Researcher: The target is ferrous iron transport protein A: MPLSMVEEGEPKTIVKVGGKEEVRKFLENLGFVDGTVVTVVSSLGGNMILKVKDSRVALGRDMASKIQVA

The starting binder is a nanobody: QVQLVESGGGLVQAGGSLRLSCAASRSSSSVLLMGWYRQAPGKQRELVADIYSDGRTKYADSVKGRFTIARDNAKNTAYLQMNSLKPEDTAVYYCNAFLGGEVSRELWGQGTQVTVSS

A model of the two together, with the target as the first chain:
Amino acid sequence: MPLSMVEEGEPKTIVKVGGKEEVRKFLENLGFVDGTVVTVVSSLGGNMILKVKDSRVALGRDMASKIQVA
Amino acid sequence: QVQLVESGGGLVQAGGSLRLSCAASRSSSSVLLMGWYRQAPGKQRELVADIYSDGRTKYADSVKGRFTIARDNAKNTAYLQMNSLKPEDTAVYYCNAFLGGEVSRELWGQGTQVTVSS
């Protein structure tokens, strides 16, 4: 399930981070790695605010769609 | 480079009021989320209030009914009106914000001391 489709408040586990290597490494440095729990704090039109590893990160929905969760 | 400029703290007696301001300087993008956290000595930083670009607000239970957060999107500025202050509200108050764009991390202000005496 793409992270871009997850409802606010539902914790999900990252199963795959897609995209080009540069994008994957950038997302990994922010804490988006396989097995990590992520929660959607808010969805604001074209952006999502996410809690991951005790941090909050804002991603565009296109970027969030590259992150698969279960 | 965007910076958060905070003002409005100080010393006030219990039952009094203060208004905090936080401006996101030099941002050409809309700010997605602005808010305040606070940290008392020896405690973890806790959420006080958030305000989203669509106007939604979130408050800590301990401040509901007493604090009001608002924003002026034209100035990229948020305001926290703090009424009916109690000694337990004593803390350093940190503004935080998320900018627009494809990826954004939290930005933090320098902190503003609020002290409420009995």
């Amino acid at each position: 399930m793409p992270l871009s489709m997850v409802e606010e408040g539902e914790p999900k586990t990252i199963v795959k981070v897609g995209g080009k290597e540069e994008v994957r490494k950038f997302l990994e440095n922010l804490g988006f790695v396989d097995g990590t729990v992520v929660t959607v704090v808010s969805s604001l039109g074209g952006n999502m605010i996410l809690k991951v590893k005790d941090s909050r990160v804002a991603l565009g929905r296109d970027m969030a769609s590259k992150i698969q969760v279960a | 480079q965007v910076q958060l400029v905070e003002s409005g703290g100080g010393l006030v007696q219990a039952g009094g009021s203060l208004r905090l301001s936080c401006a996101a300087s030099r941002s050409s993008s809309s700010v997605l989320l602005m808010g305040w956290y606070r940290q008392a000595p020896g405690k973890q930083r806790e959420l006080v209030a958030d305000i989203y670009s669509d106007g939604r607000t979130k408050y800590a239970d301990s401040v509901k009914g007493r604090f009001t957060i608002a924003r002026d999107n034209a100035k990229n500025t948020a305001y926290l009106q703090m009424n009916s202050l109690k000694p337990e509200d004593t803390a350093v108050y940190y503004c935080n914000a998320f900018l627009g764009g494809e990826v954004s991390r939290e930005l933090w202000g320098q902190g503003t001391q609020v002290t409420v005496s009995s």

Which site is involved?

Modeller: It spans the target's strand residues Ser42 to Leu44, Asn47, Ile49 and Ser55 to Ala58, helical Phe26, Asn29 and Leu30, and Glu8 in a loop. Numbering runs sequentially along each chain, with no antibody scheme, and both chains have an Arg56. All structures and binding effects here come from computation, not measurement.

Researcher: Is p.Gly100Ala, in the binder's CDR3 loop, favourable for binding?

Modeller: The start has no reliable pose, so Gly100 has no assignable contacts. The mutation is predicted to be favourable and gives us the working design. Ala100 only grazes target Asn47, so the benefit may come from a less flexible loop.

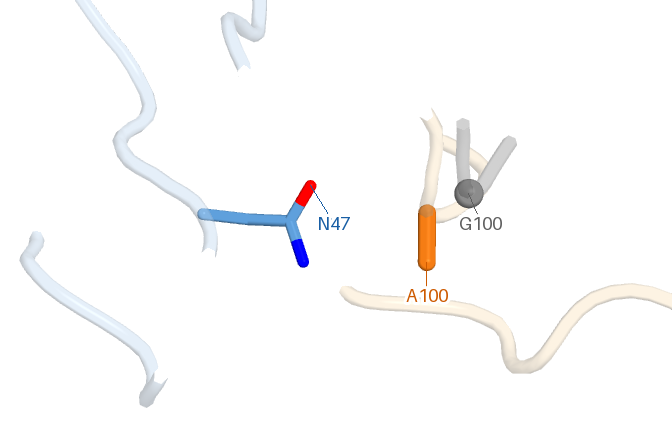
Close-up of p.Gly100Ala, with the old residue gray, the new one orange and target Asn47 blue. These views use one predicted model apiece and draw its polar contacts as dashes; the description keeps to bonds found in a majority of the models.

Researcher: Asp50 in CDR2 forms a salt bridge with target Arg56. Is binding worse or better with p.Asp50Val?

Modeller: Far worse, by prediction, with no dependable pose. Valine cannot pair with the arginine's positive charge, which probably matters here.

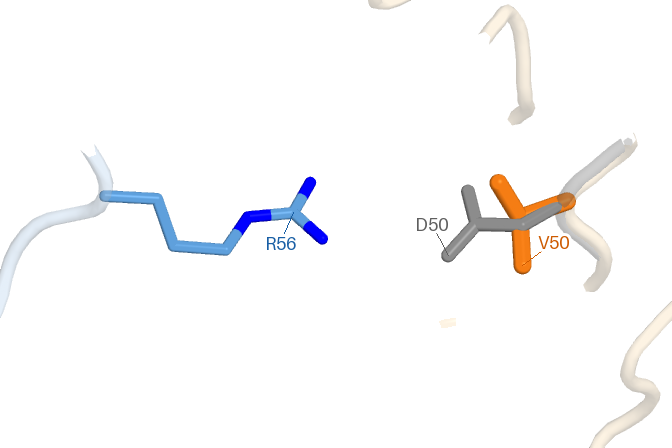
p.Asp50Val overlaid on the earlier pose, beside target Arg56.

Researcher: Phe98 in CDR3 rests against target Ile49, Arg56, Val57 and Ala58. Would p.Phe98Gly bind better or worse than the working design?

Modeller: It is expected to bind far worse, and its placement becomes uncertain. Removing the side chain likely leaves a gap in the middle of the interface.

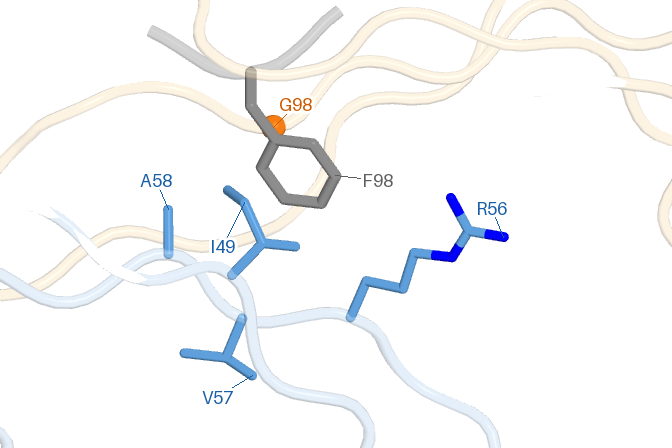
p.Phe98Gly with target Ile49, Arg56, Val57 and Ala58.

Researcher: Leu32 in CDR1 contacts target Leu44, Asn47 and Ile49. Is p.Leu32Ala favourable or unfavourable?

Modeller: Strongly unfavourable in the model, leaving no clear binding mode. Alanine is probably too short to cover this largely hydrophobic patch.

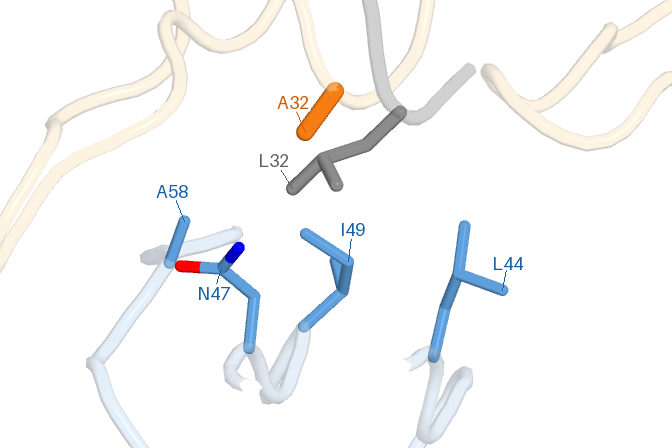
p.Leu32Ala with target Leu44, Asn47 and Ile49.

Researcher: Binder Arg56 in CDR2 pairs with target Glu8, Phe98 lies on the strands, and CDR3's Arg105 brushes target Asn29 and Leu30. Is binding worse or better with p.Arg56His + p.Phe98Trp + p.Arg105Tyr?

Modeller: Predicted binding is far worse, and the pose is unresolved. A lost salt bridge or crowding by tryptophan could be responsible, but the three mutations cannot be separated.

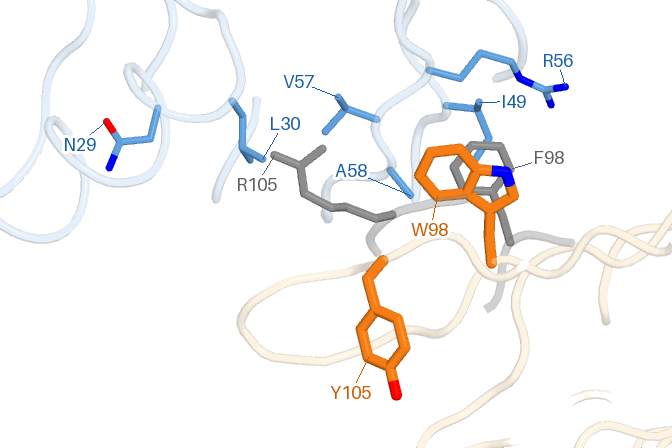
p.Phe98Trp + p.Arg105Tyr with target Asn29, Leu30, Ile49 and Arg56.

Researcher: Tyr52 in CDR2 touches target Ser42, Leu44 and Ile49. Would the p.Tyr52Leu mutant bind better or worse?

Modeller: Better, as computed, and it becomes the working design. Leu52 keeps the Ser42 and Leu44 contacts. Binder Arg56 gains a hydrogen bond to the backbone of target Ser43, although binder Asp50 loses its salt bridge. A smaller nonpolar side chain may let CDR2 settle against the strand.

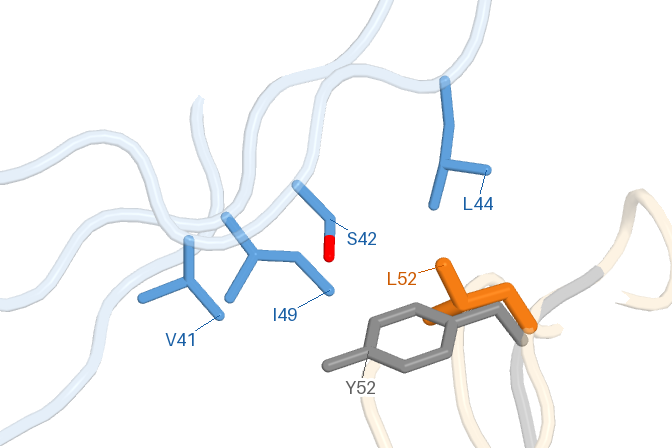
p.Tyr52Leu with target Ser42, Leu44 and Ile49.

Researcher: Binder Phe98 still contacts target Ile49 and Arg56 to Ala58. Is p.Phe98Tyr favourable?

Modeller: It is predicted to be strongly unfavourable, with no trustworthy pose. Tyrosine adds only a hydroxyl, which suggests that this spot lacks the room or a hydrogen-bond partner for it.

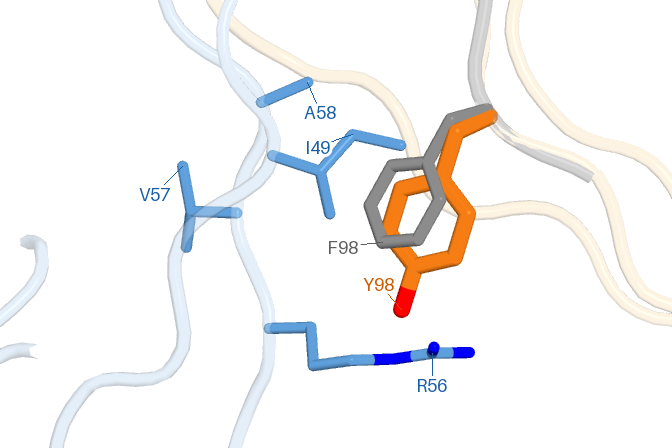
p.Phe98Tyr overlaid on the earlier pose, with target Ile49 and Arg56 to Ala58.

Researcher: Further along CDR3 from that phenylalanine, Glu102 shares a backbone hydrogen bond with target Gly60. Is binding worse or better with p.Phe98Leu + p.Glu102His?

Modeller: Neither; predicted binding is about unchanged, so the working design stays. Leu98 touches the same four residues, and His102 keeps the backbone bond. Binder Leu33, Asp50 and Glu106 gain contacts with target Arg56, without net benefit. Position 98 apparently does not need an aromatic ring.

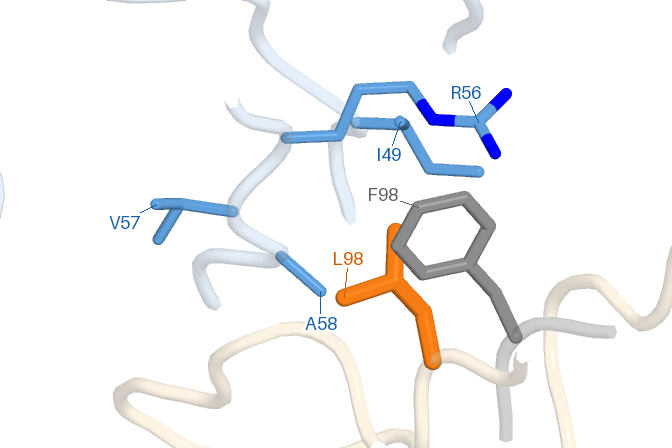
p.Phe98Leu with target Ile49, Arg56, Val57 and Ala58.

Researcher: Glu106 in CDR3 forms a salt bridge with target Arg56, which binder Phe98 also touches. Would p.Phe98Tyr + p.Glu106Phe bind better or worse?

Modeller: Far worse in the model, with no settled placement. Phenylalanine cannot make that salt bridge, but Tyr98 alone is already damaging, so the cost at 106 is unknown.

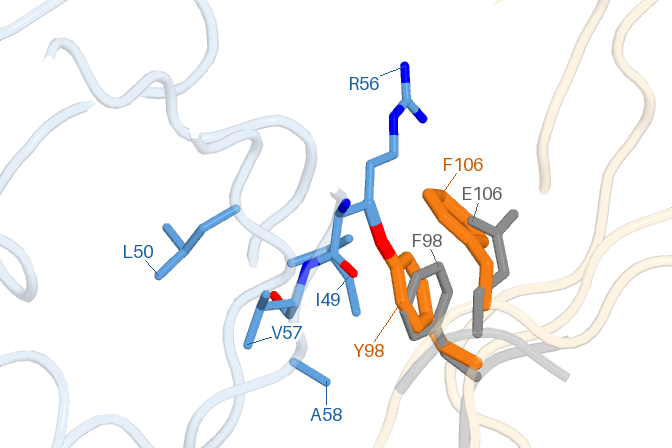
p.Phe98Tyr + p.Glu106Phe with target Ile49, Leu50 and Arg56 to Ala58.

Researcher: Binder Leu52 sits on target Ser42 and Leu44, while binder Arg56 engages target Glu8 and Ser43. Is p.Leu52Phe + p.Arg56Gln favourable or unfavourable?

Modeller: Strongly unfavourable by prediction, and no reliable pose emerges. Glutamine removes the charge facing Glu8 and phenylalanine restores a bulky ring at 52. Either could contribute.

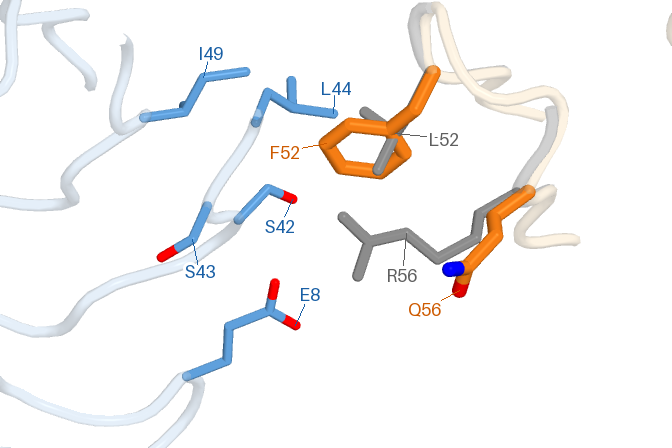
p.Leu52Phe + p.Arg56Gln overlaid on the earlier pose, with target Glu8 and Ser42 to Leu44.

Researcher: Asp54 in CDR2 leans on target Leu44, and binder Glu102 has its backbone bond to target Gly60. Is binding worse or better with p.Asp54Lys + p.Glu102Tyr?

Modeller: Computed binding is far worse, with contacts too uncertain to read. The binder becomes more positive and gains bulk in two loops, but the cause is not isolated.

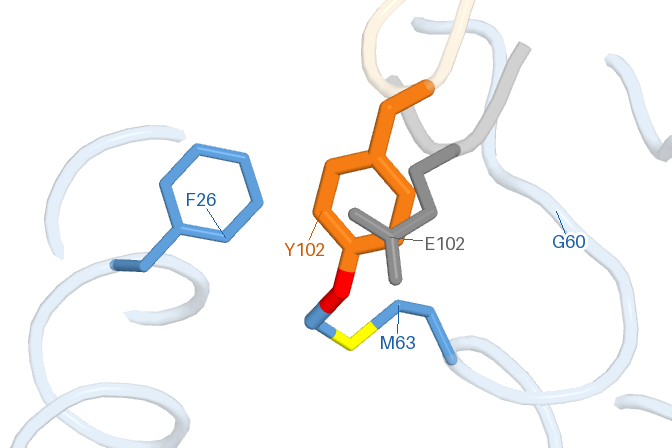
p.Glu102Tyr with target Phe26, Gly60 and Met63.

Researcher: In CDR2, Ser53 skims target Leu44. In CDR3, Phe98 holds its four partners and Ser104 bonds backbone to backbone with target Ala58. How would p.Ser53Leu + p.Phe98Ile + p.Ser104Tyr compare with the working design?

Modeller: It is predicted to bind better, and all three mutations carry forward. Tyr104 keeps the backbone bond and reaches target Phe26 and Leu30. Ile98 touches target Ile49, Arg56 and Ala58, while Leu53 has no lasting contact. New hydrogen bonds link binder Asn96 and Glu106 to target Arg56, and binder Arg105 to target Asn29. Binder Gly101 and Glu102 release target Gly60, and Gly101 also releases Asn47. Covering the hydrophobic helix face plausibly helps, though no single mutation can take the credit.

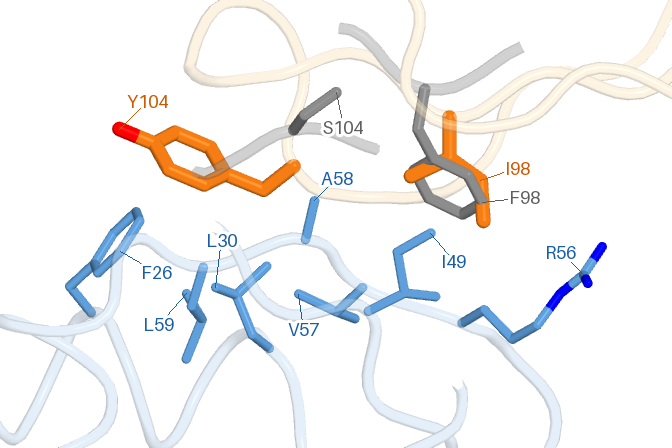
p.Phe98Ile + p.Ser104Tyr with target Phe26, Leu30, Ile49, Arg56 and Ala58.

Researcher: Neither Val31 in CDR1 nor Val103 in CDR3 consistently touches the target. Is p.Val31Ile + p.Val103Pro favourable?

Modeller: Favourable, as modelled, and both are kept. Ile31 still has no regular partner, and Pro103 just grazes target Leu30. Framework Tyr37 now meets target Arg56, while binder Ile98 loses contact with target Ile49. Proline may stiffen CDR3 in a useful shape, but the contacts explain little.

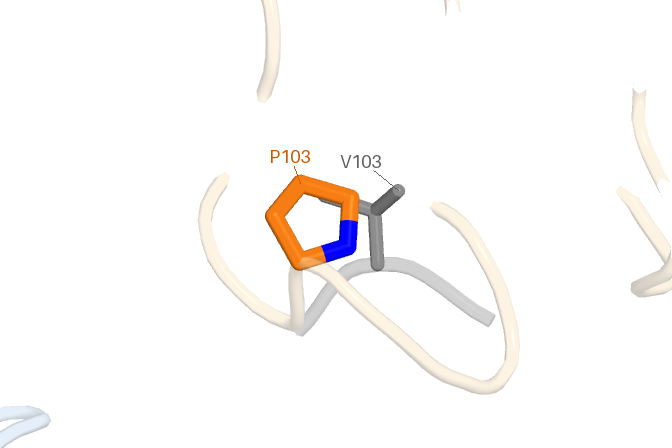
p.Val103Pro, with no target residue near enough to draw.

Researcher: Ser28 in CDR1 also lacks a stable target contact. Is binding worse or better with p.Ser28Thr?

Modeller: Far worse, according to the prediction. Thr28 makes no stable contact either, and binder Glu106 loses its packing against target Ser55. That hardly explains so large a drop.

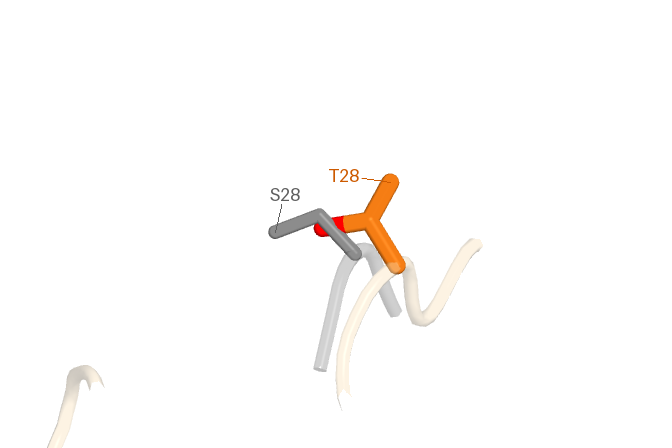
p.Ser28Thr, with no target residue within drawing range.

Researcher: Binder Asp54 still lies against target Leu44. Would p.Asp54Leu bind better or worse?

Modeller: It is expected to bind far worse, without a defined pose. Although leucine seems a natural partner for Leu44, aspartate may be supporting the shape of the CDR2 turn.

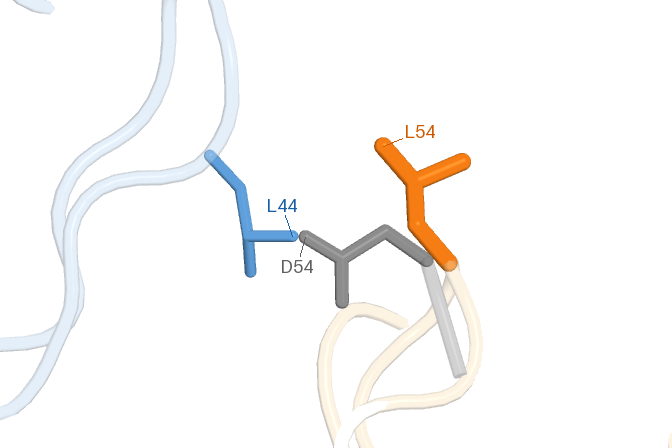
p.Asp54Leu overlaid on the earlier pose, beside target Leu44.

Researcher: Binder Leu52 now rests on target Ser42, and Leu99 in CDR3 lightly touches target Ala58. Is p.Leu52Met + p.Leu99Val favourable or unfavourable?

Modeller: Strongly unfavourable in the model, which cannot place the mutant reliably. Valine branches near the backbone and might distort CDR3, but this pair alone cannot show which mutation is responsible.

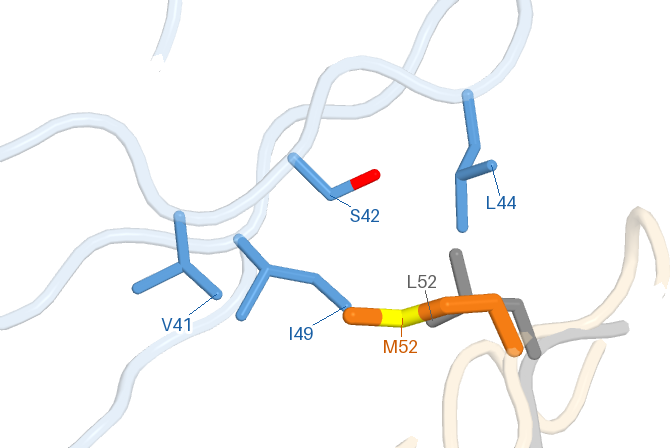
p.Leu52Met with target Val41, Ser42, Leu44 and Ile49.

Researcher: Binder Leu32 still covers target Leu44, Asn47 and Ile49. Is binding worse or better with p.Leu32Trp?

Modeller: Far worse by prediction, with no convincing pose. Since alanine also fares badly, the patch seems to need a side chain of about leucine's size.

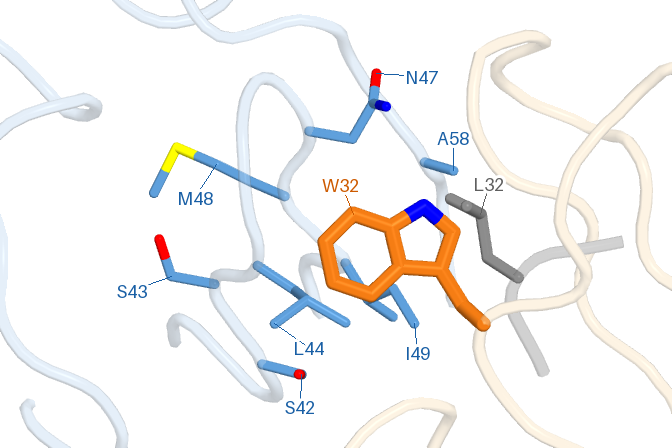
p.Leu32Trp with target Leu44, Asn47 and Ile49.

Researcher: In the working design, Asp50 again pairs with target Arg56, while Glu102 has no persistent contact. Would p.Asp50Glu + p.Glu102Pro bind better or worse?

Modeller: Better, as computed, and both carry forward. Glu50 keeps the salt bridge, Pro102 has no regular partner, and binder Tyr37 stops packing against target Arg56. Glutamate's longer reach or a stiffer CDR3 could account for the gain.

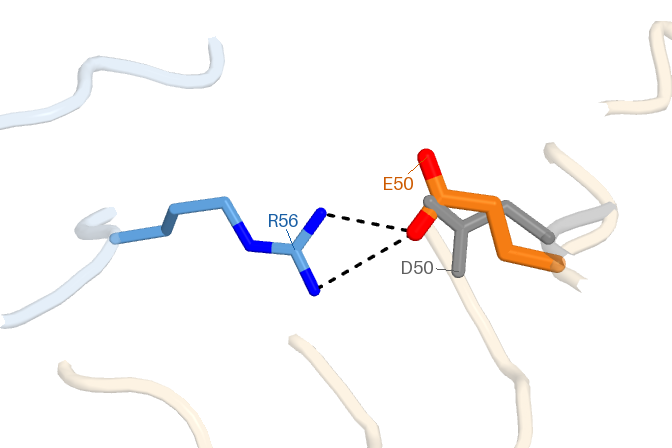
p.Asp50Glu beside target Arg56.

Researcher: Binder Leu52 now contacts target Leu44. Is p.Leu52Met favourable or unfavourable on its own?

Modeller: Neither; it looks neutral in the prediction, so leucine stays. Met52 reaches target Ser42, Leu44 and Ile49, yet the extra contacts bring no advantage. This casts suspicion on p.Leu99Val in the earlier pair, although the surrounding sequence differs.

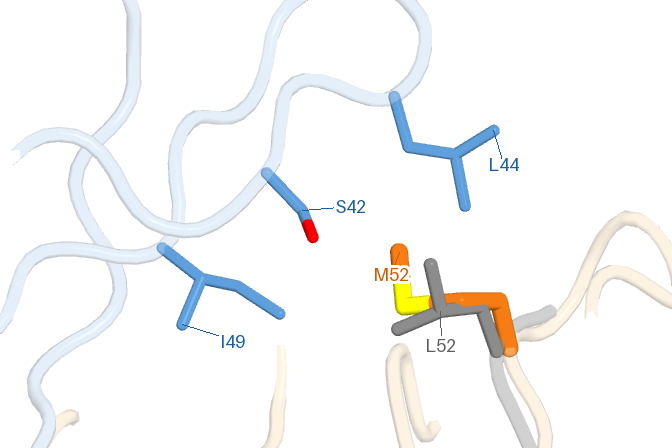
p.Leu52Met with target Ser42, Leu44 and Ile49.

Researcher: Which design comes out best overall?

Modeller: The one carrying p.Val31Ile + p.Asp50Glu + p.Tyr52Leu + p.Ser53Leu + p.Phe98Ile + p.Gly100Ala + p.Glu102Pro + p.Val103Pro + p.Ser104Tyr. Its interface is modelled with confidence, and it is predicted to bind far better than the start.

Its sequence is: QVQLVESGGGLVQAGGSLRLSCAASRSSSSILLMGWYRQAPGKQRELVAEILLDGRTKYADSVKGRFTIARDNAKNTAYLQMNSLKPEDTAVYYCNAILAGPPYRELWGQGTQVTVSS

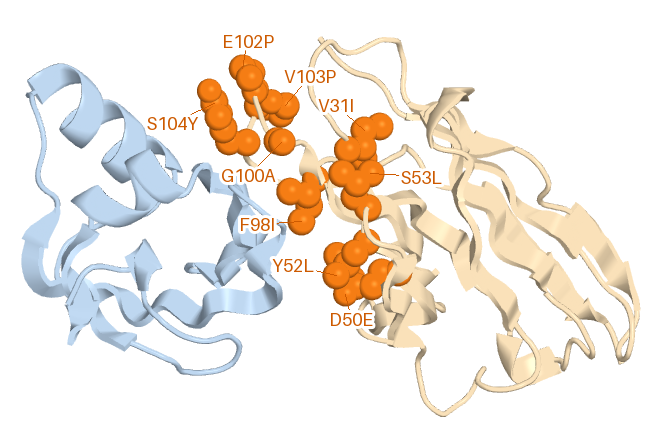
The whole final complex, with the target pale blue, the binder pale orange and side chains that differ from the start as orange spheres.

Researcher: What does this target want from a binder?

Modeller: The predictions favour medium-sized nonpolar side chains over the strand surface around target Leu44, Ile49 and Ala58, supplied by binder Leu32, Leu33, Leu52 and Ile98. Binder Tyr104 extends that cover to target Phe26 and Leu30 while its backbone bonds to Ala58, and neighbouring Arg105 engages the same helix.

They also favour complementary charges. Target Arg56 is met by acidic binder residues at 50 and 106, with hydrogen bonds from binder Tyr37 and Asn96, and the binder's own Arg56 pairs with target Glu8. Alanine at 100 suits CDR3, and prolines at 102 and 103 may too, though each arrives with another mutation.

In the binder, the predictions argue against valine in place of the acid at 50, a tiny or very large residue at 32, and glycine or tyrosine at 98. They also disfavour leucine at 54 and threonine at 28, so even a position with little or no target contact may not be free to change.